# An antibody Fv against a MerR family regulator

The target was a MerR family transcriptional regulator from a Deltaproteobacteria bacterium.

Target sequence: MRFYSRTEIIKLLEIDDGFVEALEREDIVAPDAPARETGEFSEQMLERVRVAYNLVHDLEVNLPGVAIIVQMREEMSGLRHRLEGLLNDLRESSTDR

Starting Fv, with heavy (H:) and light (L:) chains each numbered sequentially: VH: QVQLTESGPGLVAPSQSLSITCTVSGFSLTSYKVHWVRQPPGKGLEWLVVIYKDGDDNYNSALKSRLSISKDNSKSQVFLKMNSLQTDDTAMYYCARDNYFDYWGQGTTLTVSS VL: DIELTQSPATLSVTPGDSVSLSCRASQSISNIVHWYQQKSHESPRLLIKYASELESGIPSRFSGSGSGTDFTLSINSVETEDFGMYFCQQSMRFPRTFGGGTKLEIK

Backbone model:
């Protein structure tokens, strides 16, 4: 699992650290790397920053709205994963001999 | 008592280079980023560059070819160099802390004149 | 570059008046705008961060509002020490940019 420093996120996404800090103040992103790592943010947090930027830039969504959308997006992804697992379990249990 | 103090040469001839220093106290350069901002006489403010806690940097693209920033964490100093000075580089030069510039130095005047 | 347009350029008022200063961004910057006061021959001083958060030590007569592209700095009952220049600044995208400023002066 790769972790990114704040300056790596800034350079990869071509954004200002002020935007990253704004997302942290809204609890949309947070440092989630283990203490032994030199990076601060997981790939999930990098993706949150990228999605947040697009929502603000392209759709003019305010940060409270971004927080809700990011949360809903991740909850839907989790539900989809569980549904796929259940459908696979049902498919296996209904297999003829 | 957070404090930033700029120092520089004051007067420089055109085409020469500027070297100015921001000396900080009351905080560590490993904990806060520092920016340089300039203000021509009677005019507005122009952001120049930031140096981050980890020593990485980002420059105003309009000036990037002429600017260089560095720091010495142990001496609590941030250094700005600017090459190929012209008269329109005449300004007050400030260093400022963090993303919202909660502390500013008092500034150092640069005059570029032959 | 994100352009910040401040209006009016000059605002003449009597102490005790309430005023609003405008800052408009050329593209959405969410709430990522900060306000500074600069008195003659002084360094800028932070007043408001992130559009509406009053900096510690700043009088409560100052307030900020807005999100997206339109931002306002309000001063409730202007005092004589409030005269000077006011600048907005965005930190959403590089390069960081400042507005051209509004001069608040005594009528």
């Amino acid at each position: 699992m790769r972790f990114y420093s704040r300056t790596e996120i800034i350079k990869l996404l071509e954004i200002d650290d002020g935007f990253v800090e704004a997302l942290e103040r809204e609890d949309i992103v947070a440092p989630d790397a283990p203490a032994r790592e030199t990076g601060e943010f997981s790939e999930q947090m990098l993706e949150r920053v990228r999605v947040a930027y697009n929502l603000v830039h392209d759709l003019e969504v305010n940060l409270p709205g971004v927080a809700i959308i990011v949360q809903m997006r991740e909850e839907m992804s989790g539900l989809r994963h569980r549904l796929e697992g259940l459908l696979n379990d049902l498919r296996e249990s209904s297999t003829d001999r | 008592q957070v404090q930033l103090t700029e120092s520089g040469p004051g007067l420089v001839a055109p085409s020469q280079s500027l070297s100015i220093t921001c000396t900080v106290s009351g905080f560590s350069l490993t904990s806060y980023k520092v920016h340089w901002v300039r203000q021509p006489p009677g005019k507005g403010l122009e952001w120049l560059v930031v140096i981050y806690k980890d020593g990485d940097d980002n420059y105003n693209s309009a000036l990037k070819s002429r600017l260089s920033i560095s720091k010495d964490n142990s001496k609590s100093q941030v250094f700005l160099k600017m090459n190929s000075l012209q008269t329109d580089d005449t300004a007050m030069y400030y260093c400022a802390r963090d993303n919202y510039f909660d502390y500013w130095g008092q500034g150092t005047t640069l005059t570029v004149s032959s | 570059d994100i352009e910040l347009t401040q209006s009016p350029a000059t605002l003449s008022v009597t102490p005790g008046d309430s005023v609003s200063l405008s800052c408009r961004a050329s593209q959405s910057i969410s709430n990522i705008v900060h306000w500074y006061q600069q008195k003659s021959h002084e360094s800028p001083r932070l007043l408001i961060k992130y559009a509406s958060e009053l900096e510690s030590g700043i009088p409560s007569r100052f307030s900020g509002s807005g999100s997206g592209t339109d931002f306002t700095l309000s001063i409730n009952s202007v005092e004589t020490e409030d005269f000077g220049m006011y600048f907005c600044q965005q930190s959403m995208r590089f390069p960081r940019t400042f507005g051209g400023g509004t001069k608040l002066e005594i009528k």

All structures and effects described here were computed, and none was measured by experiment.

## The light chain around target Phe19

The first mutant, L:I32R, was predicted to be strongly deleterious against the starting design, which served as the initial reference. L:Ile32, in CDR-L1, had rested against Gly18, Phe19 and Ala22 of the target (whose residues carry no prefix), whereas the arginine mutant found no reliable binding mode. This largely nonpolar helical patch probably could not accommodate a long, charged side chain.

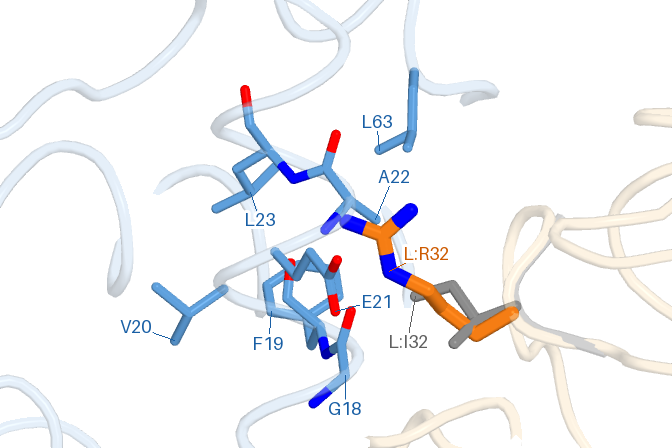
L:I32R laid onto the reference pose near Gly18, Phe19 and Ala22, with the old side chain gray, the new one orange and target residues blue. These views use one predicted model apiece and draw its polar contacts as dashes; some don't hold up in repeat predictions, and the text doesn't count them.

With L:M92W, computed binding went down sharply. L:Met92, in CDR-L3, had lain against Phe19, Tyr53 and Val56 while making a backbone-to-backbone hydrogen bond with Asp16. The tryptophan mutant could not be placed with confidence, which suggested that its double ring was too bulky for this hydrophobic site.

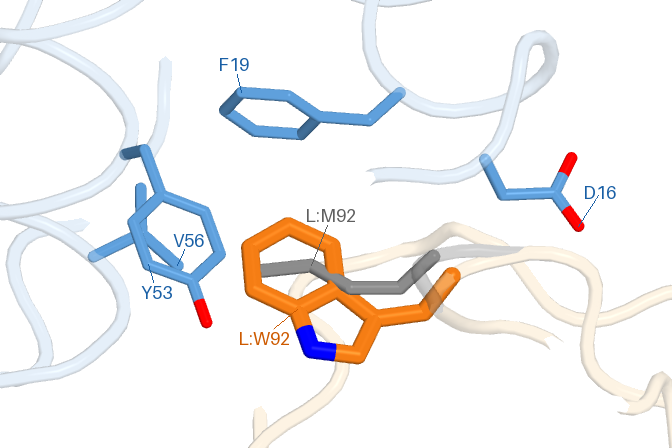
L:M92W with target Asp16, Phe19, Tyr53 and Val56.

L:M92F was predicted to be neutral and was not kept. Phenylalanine reproduced both the backbone bond and the packing against all three side chains, so a single ring apparently fitted about as well as methionine in this background.

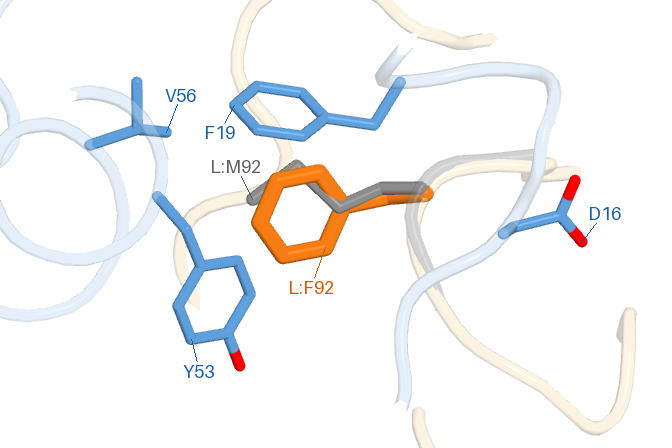
L:M92F with target Asp16, Phe19, Tyr53 and Val56.

## Polar positions near Lys11 and Tyr53

The swap H:D57N left the modelled interface essentially unchanged. H:Asp57, in CDR-H2, had only grazed Lys11, and the asparagine formed a hydrogen bond to it involving the backbone. Since that bond need not depend on a charged side chain, the acid may have mattered little here.

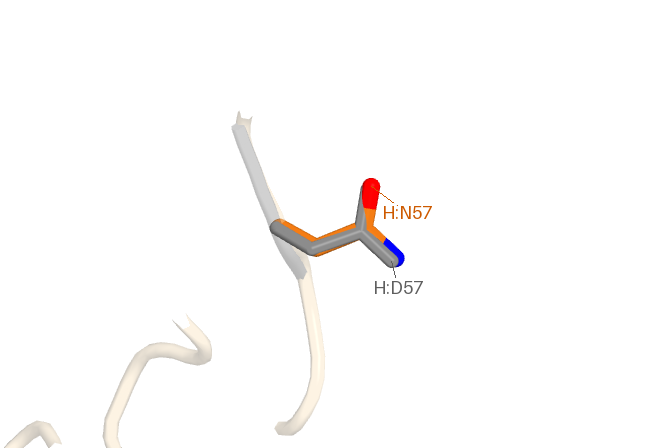
H:D57N, with no target residue near enough to be shown.

L:R93K was predicted to be harmless, though it offered no gain. L:Arg93, in CDR-L3, had both hydrogen-bonded to Tyr53 and leaned on it, while lysine merely brushed Glu14, Asp16 and Tyr53. Keeping a positive charge near two acids may have been enough to compensate.

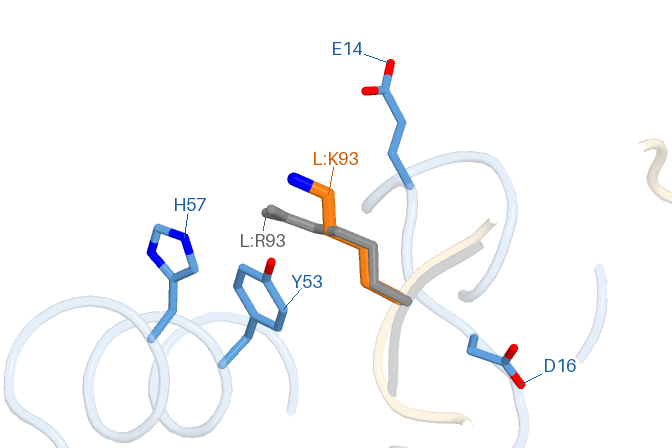
L:R93K with target Glu14, Asp16, Tyr53 and His57.

## CDR-H3 between Asp17 and Glu21

The modelled interface deteriorated severely with H:N99K. H:Asn99 had hydrogen-bonded to both Asp17 and Glu21, and with lysine no dependable pose emerged. Although a cation would seem to suit two carboxylates, the space between them probably required a short side chain.

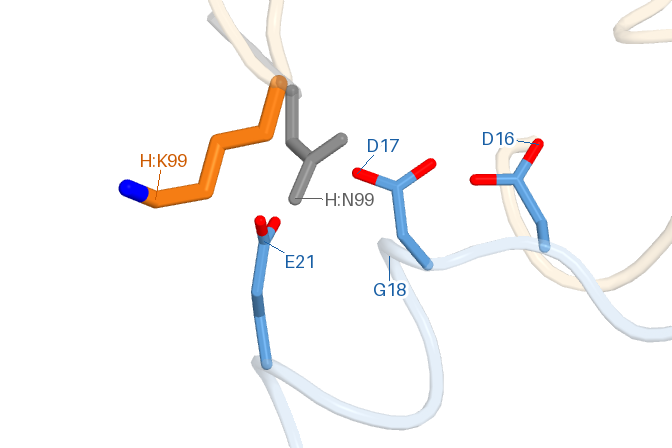
H:N99K with target Asp16, Asp17, Gly18 and Glu21.

H:N99R also underperformed in silico by a wide margin. Arginine has hydrogen-bond donors to spare, yet no credible complex was obtained in place of the asparagine's two bonds. Again, length appeared to outweigh complementary charge.

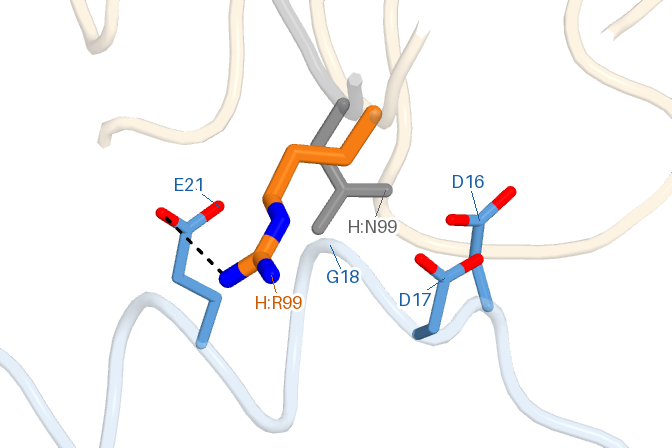
H:N99R with target Asp16, Asp17, Gly18 and Glu21.

## Contacts from Thr7 to Glu21

H:Y52L was predicted to be harmful. H:Tyr52, in CDR-H2, had covered both Thr7 and Ile10, but leucine reached only Thr7. The broad aromatic ring was probably needed to span the two helical residues.

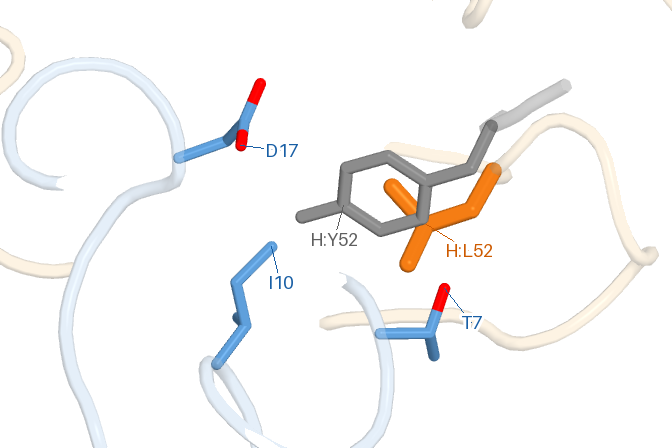
H:Y52L with target Thr7, Ile10 and Asp17.

For L:R96Y, computed binding fell steeply. L:Arg96, in CDR-L3, had pressed against Asp16 and formed a salt bridge with it, and the tyrosine mutant lacked a trustworthy pose. Either the lost charge or the rigid ring could have been responsible, and this mutant alone could not distinguish them.

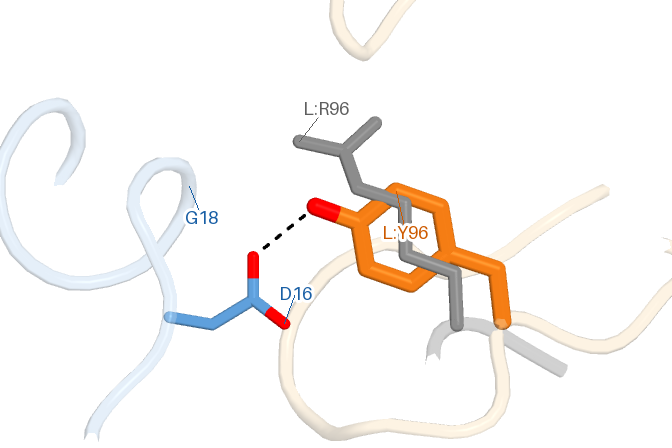
L:R96Y with target Asp16 and Gly18.

L:S91K underperformed the reference in silico. Lysine preserved the backbone bond that L:Ser91 made with Phe19, and added packing on Gly18 and a salt bridge to Glu21. However, L:Ile32 left Gly18, L:Tyr50 no longer lay against Glu21, and H:Asp54 lost its hydrogen bond to Thr7. The longer side chain seemed to win its ion pair by unsettling other contacts.

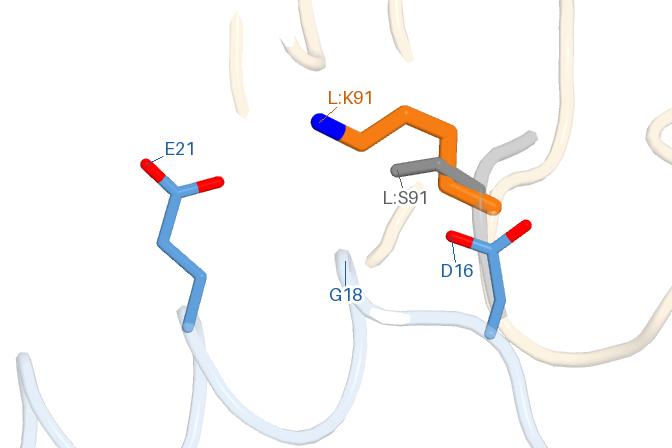
L:S91K with target Asp16, Gly18 and Glu21.

Computed binding went down with H:N99Y. Tyrosine stacked against Asp17 and Glu21 but made neither of the asparagine's hydrogen bonds. Asp17 gained packing from H:Lys33 and a salt bridge from L:Arg96, while L:Ile32 lost Gly18. All three larger replacements at H:99 thus pointed to a preference for a compact polar residue.

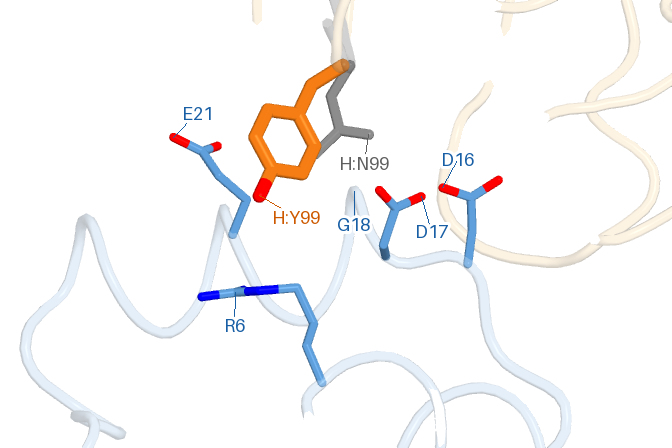
H:N99Y with target Asp16, Asp17, Gly18 and Glu21.

The neighboring swap, H:Y100F, was predicted to be neutral. H:Tyr100 had made only marginal contact with Glu21. Phenylalanine settled against that residue, but L:Tyr50 lost its packing there and L:Ile32 lost Gly18. These shifts may have cancelled out, and the hydroxyl seemed dispensable.

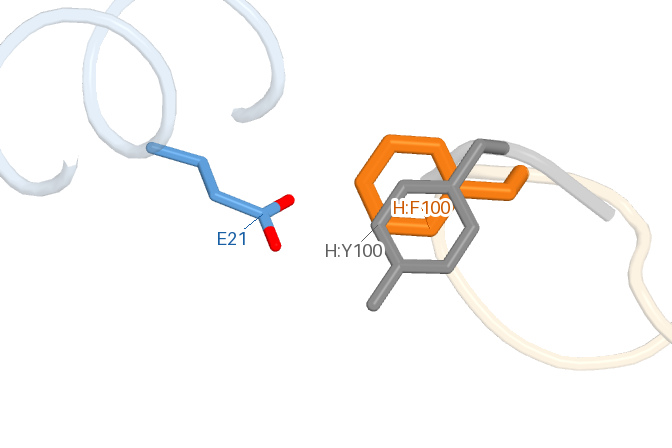
H:Y100F with target Glu21.

With H:Y52P, the modelled interface deteriorated. Proline held no lasting contact with the target, giving up Thr7 and Ile10, and the salt bridge from H:Asp56 to Lys11 also disappeared. Like leucine, it probably lacked the ring's reach, and its constrained backbone may additionally have altered the loop.

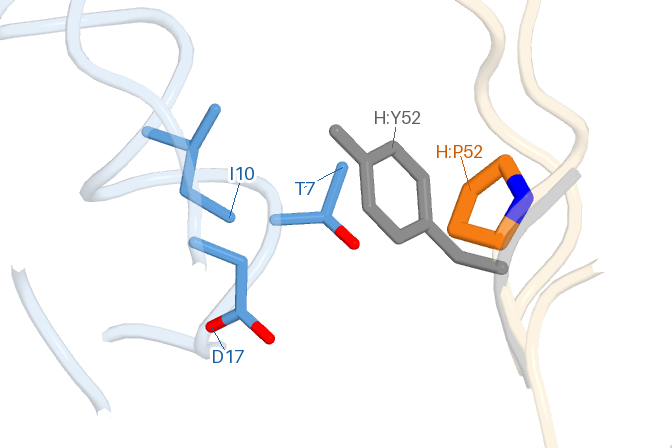
H:Y52P with target Thr7, Ile10 and Asp17.

## The surface from Lys11 to Asp16

L:R96T was predicted to be beneficial and became the new reference. Threonine gave up the arginine's salt bridge and scarcely reached Asp16, and L:Phe94 also lost its packing on that residue. In exchange, H:Lys33 closed against Asp17 and H:Asn58 against Lys11. A small side chain may have let the heavy chain sit closer. The salt bridge was evidently expendable, so bulk was the likelier problem with tyrosine.

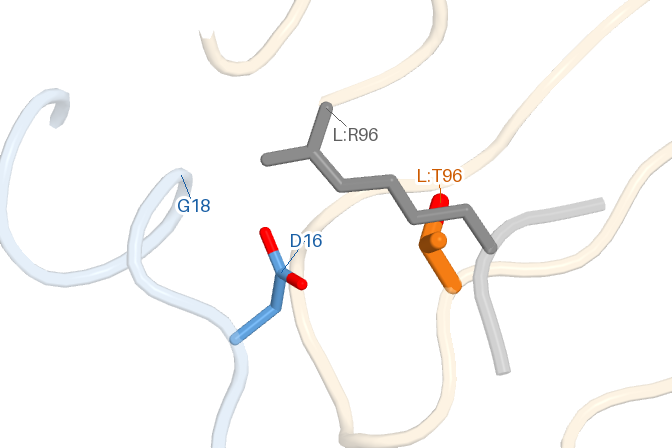
L:R96T with target Asp16 and Gly18.

Against this reference, H:N58H was predicted to be highly deleterious. H:Asn58, in CDR-H2, had rested on Lys11, whereas histidine made no persistent target contact. L:Arg93 gained packing on Glu14, and L:Phe94 on Ile10 and Asp16, but H:Asn99 lost its hydrogen bond to Asp17 and L:Ser91 lost backbone bonds to Gly18 and Phe19. The ring may have shifted the whole Fv away from these central bonds.

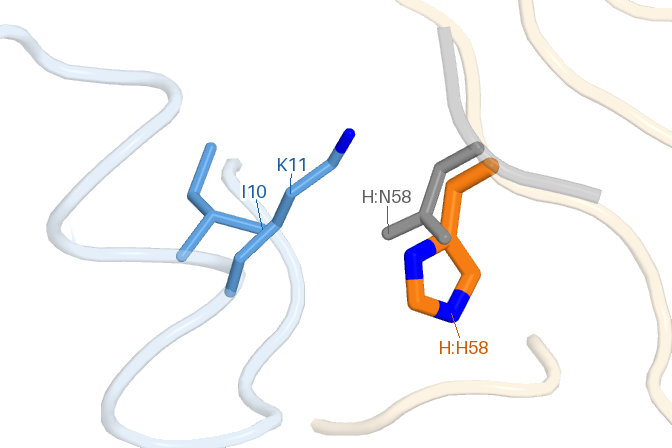
H:N58H with target Ile10 and Lys11.

L:F94K lowered computed binding. L:Phe94, in CDR-L3, had lain over Ile15 and shared a backbone hydrogen bond with Glu14, while lysine only skimmed Glu14, Ile15 and Asp16. Despite its two acids, this target loop seemed to prefer a hydrophobic partner for its isoleucine.

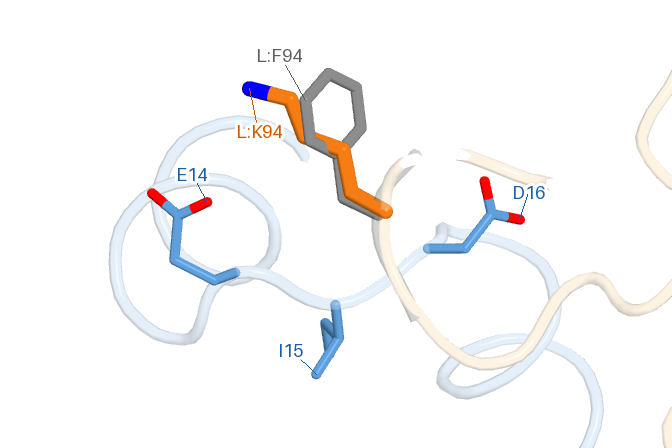
L:F94K with target Glu14, Ile15 and Asp16.

## The Phe19 patch and Asp17

L:M92F, now combined with L:R96T, outperformed the reference in silico and was carried forward. Phenylalanine again kept the methionine's contacts with Asp16, Phe19, Tyr53 and Val56. Nearby, L:Ser30 gained packing on Val56 and L:Ser91 on Asp16, while the L:Tyr50 contact with Ala22, the L:Ser91 backbone bond to Gly18 and a salt bridge from L:Arg93 to Glu14 were lost. These trades did not clearly explain the gain, but the earlier neutral result suggested that it depended on the swap at L:96.

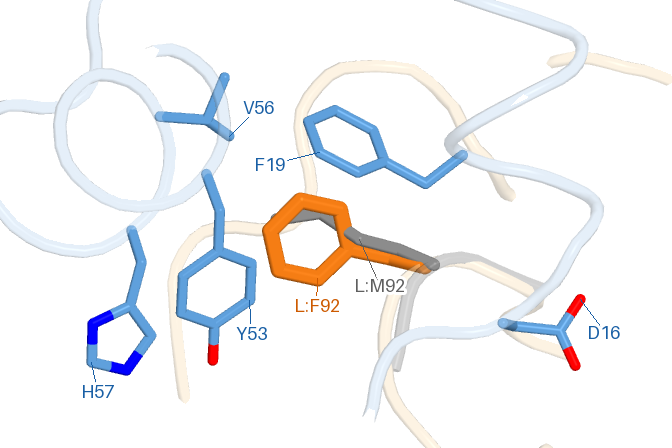
L:M92F with target Asp16, Phe19, Tyr53, Val56 and His57.

The modelled interface improved with H:K33N, which was also retained. H:Lys33, in CDR-H1, had offered Asp17 packing and a salt bridge. Asparagine replaced these with a hydrogen bond, and H:Asn99 lost its bond to Glu21. The contacts alone did not account for the benefit, although a short amide may be cheaper to bury and immobilize than a charged lysine.

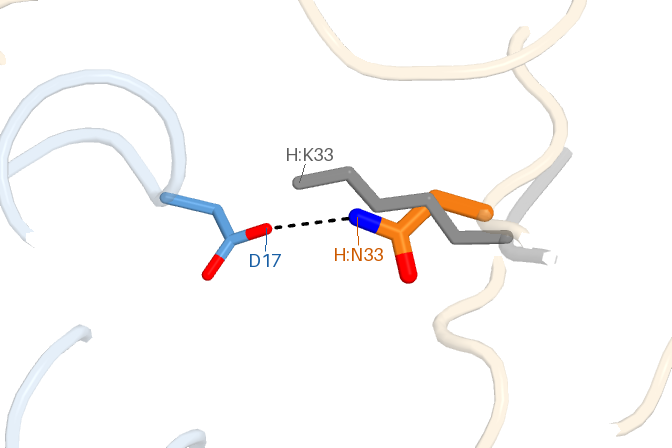
H:K33N with target Asp17.

## What the target favors

The best design carried H:K33N+L:M92F+L:R96T. It far outperformed the starting Fv in silico, and its interface was predicted with confidence.

Final sequence: VH: QVQLTESGPGLVAPSQSLSITCTVSGFSLTSYNVHWVRQPPGKGLEWLVVIYKDGDDNYNSALKSRLSISKDNSKSQVFLKMNSLQTDDTAMYYCARDNYFDYWGQGTTLTVSS VL: DIELTQSPATLSVTPGDSVSLSCRASQSISNIVHWYQQKSHESPRLLIKYASELESGIPSRFSGSGSGTDFTLSINSVETEDFGMYFCQQSFRFPTTFGGGTKLEIK

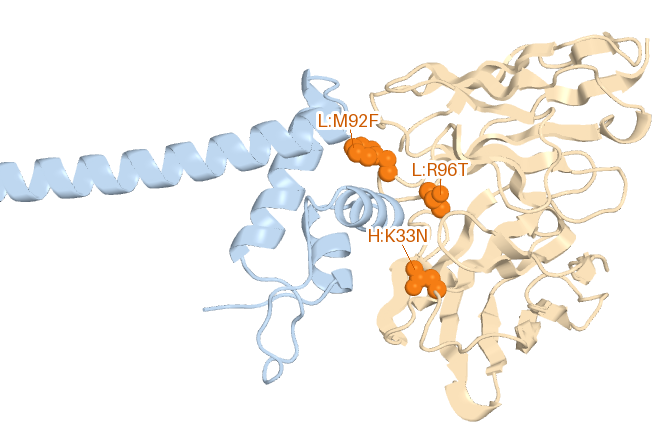
The whole final complex, with the target pale blue, the binder pale orange and side chains differing from the start as orange spheres.

The predictions favored hydrophobic side chains of the proper size on the target's nonpolar patches: isoleucine at L:32 against Phe19 and Ala22, phenylalanine at L:92 against Phe19, Tyr53 and Val56, phenylalanine at L:94 over Ile15, and tyrosine at H:52 across Thr7 and Ile10. Backbone hydrogen bonds from L:91, L:92 and L:94 tied CDR-L3 to Phe19, Asp16 and Glu14.

Around the acidic stretch from Asp16 to Glu21, the models preferred compact, uncharged polar residues: asparagine at H:33 and H:99, serine at L:91 and threonine at L:96. Asparagine also suited H:58, beside Lys11. Salt bridges from H:Asp56 to Lys11 and from L:Glu53 to Arg25 remained in the final model, though neither was tested directly, and H:57, L:93 and H:100 tolerated conservative swaps.

The predictions argued against adding lysine or arginine simply because the target surface was acidic, against oversized rings at L:92, L:96, H:58 or H:99, and against shrinking the side chain at H:52. On this surface, fit appeared to count for more than the pairing of charges.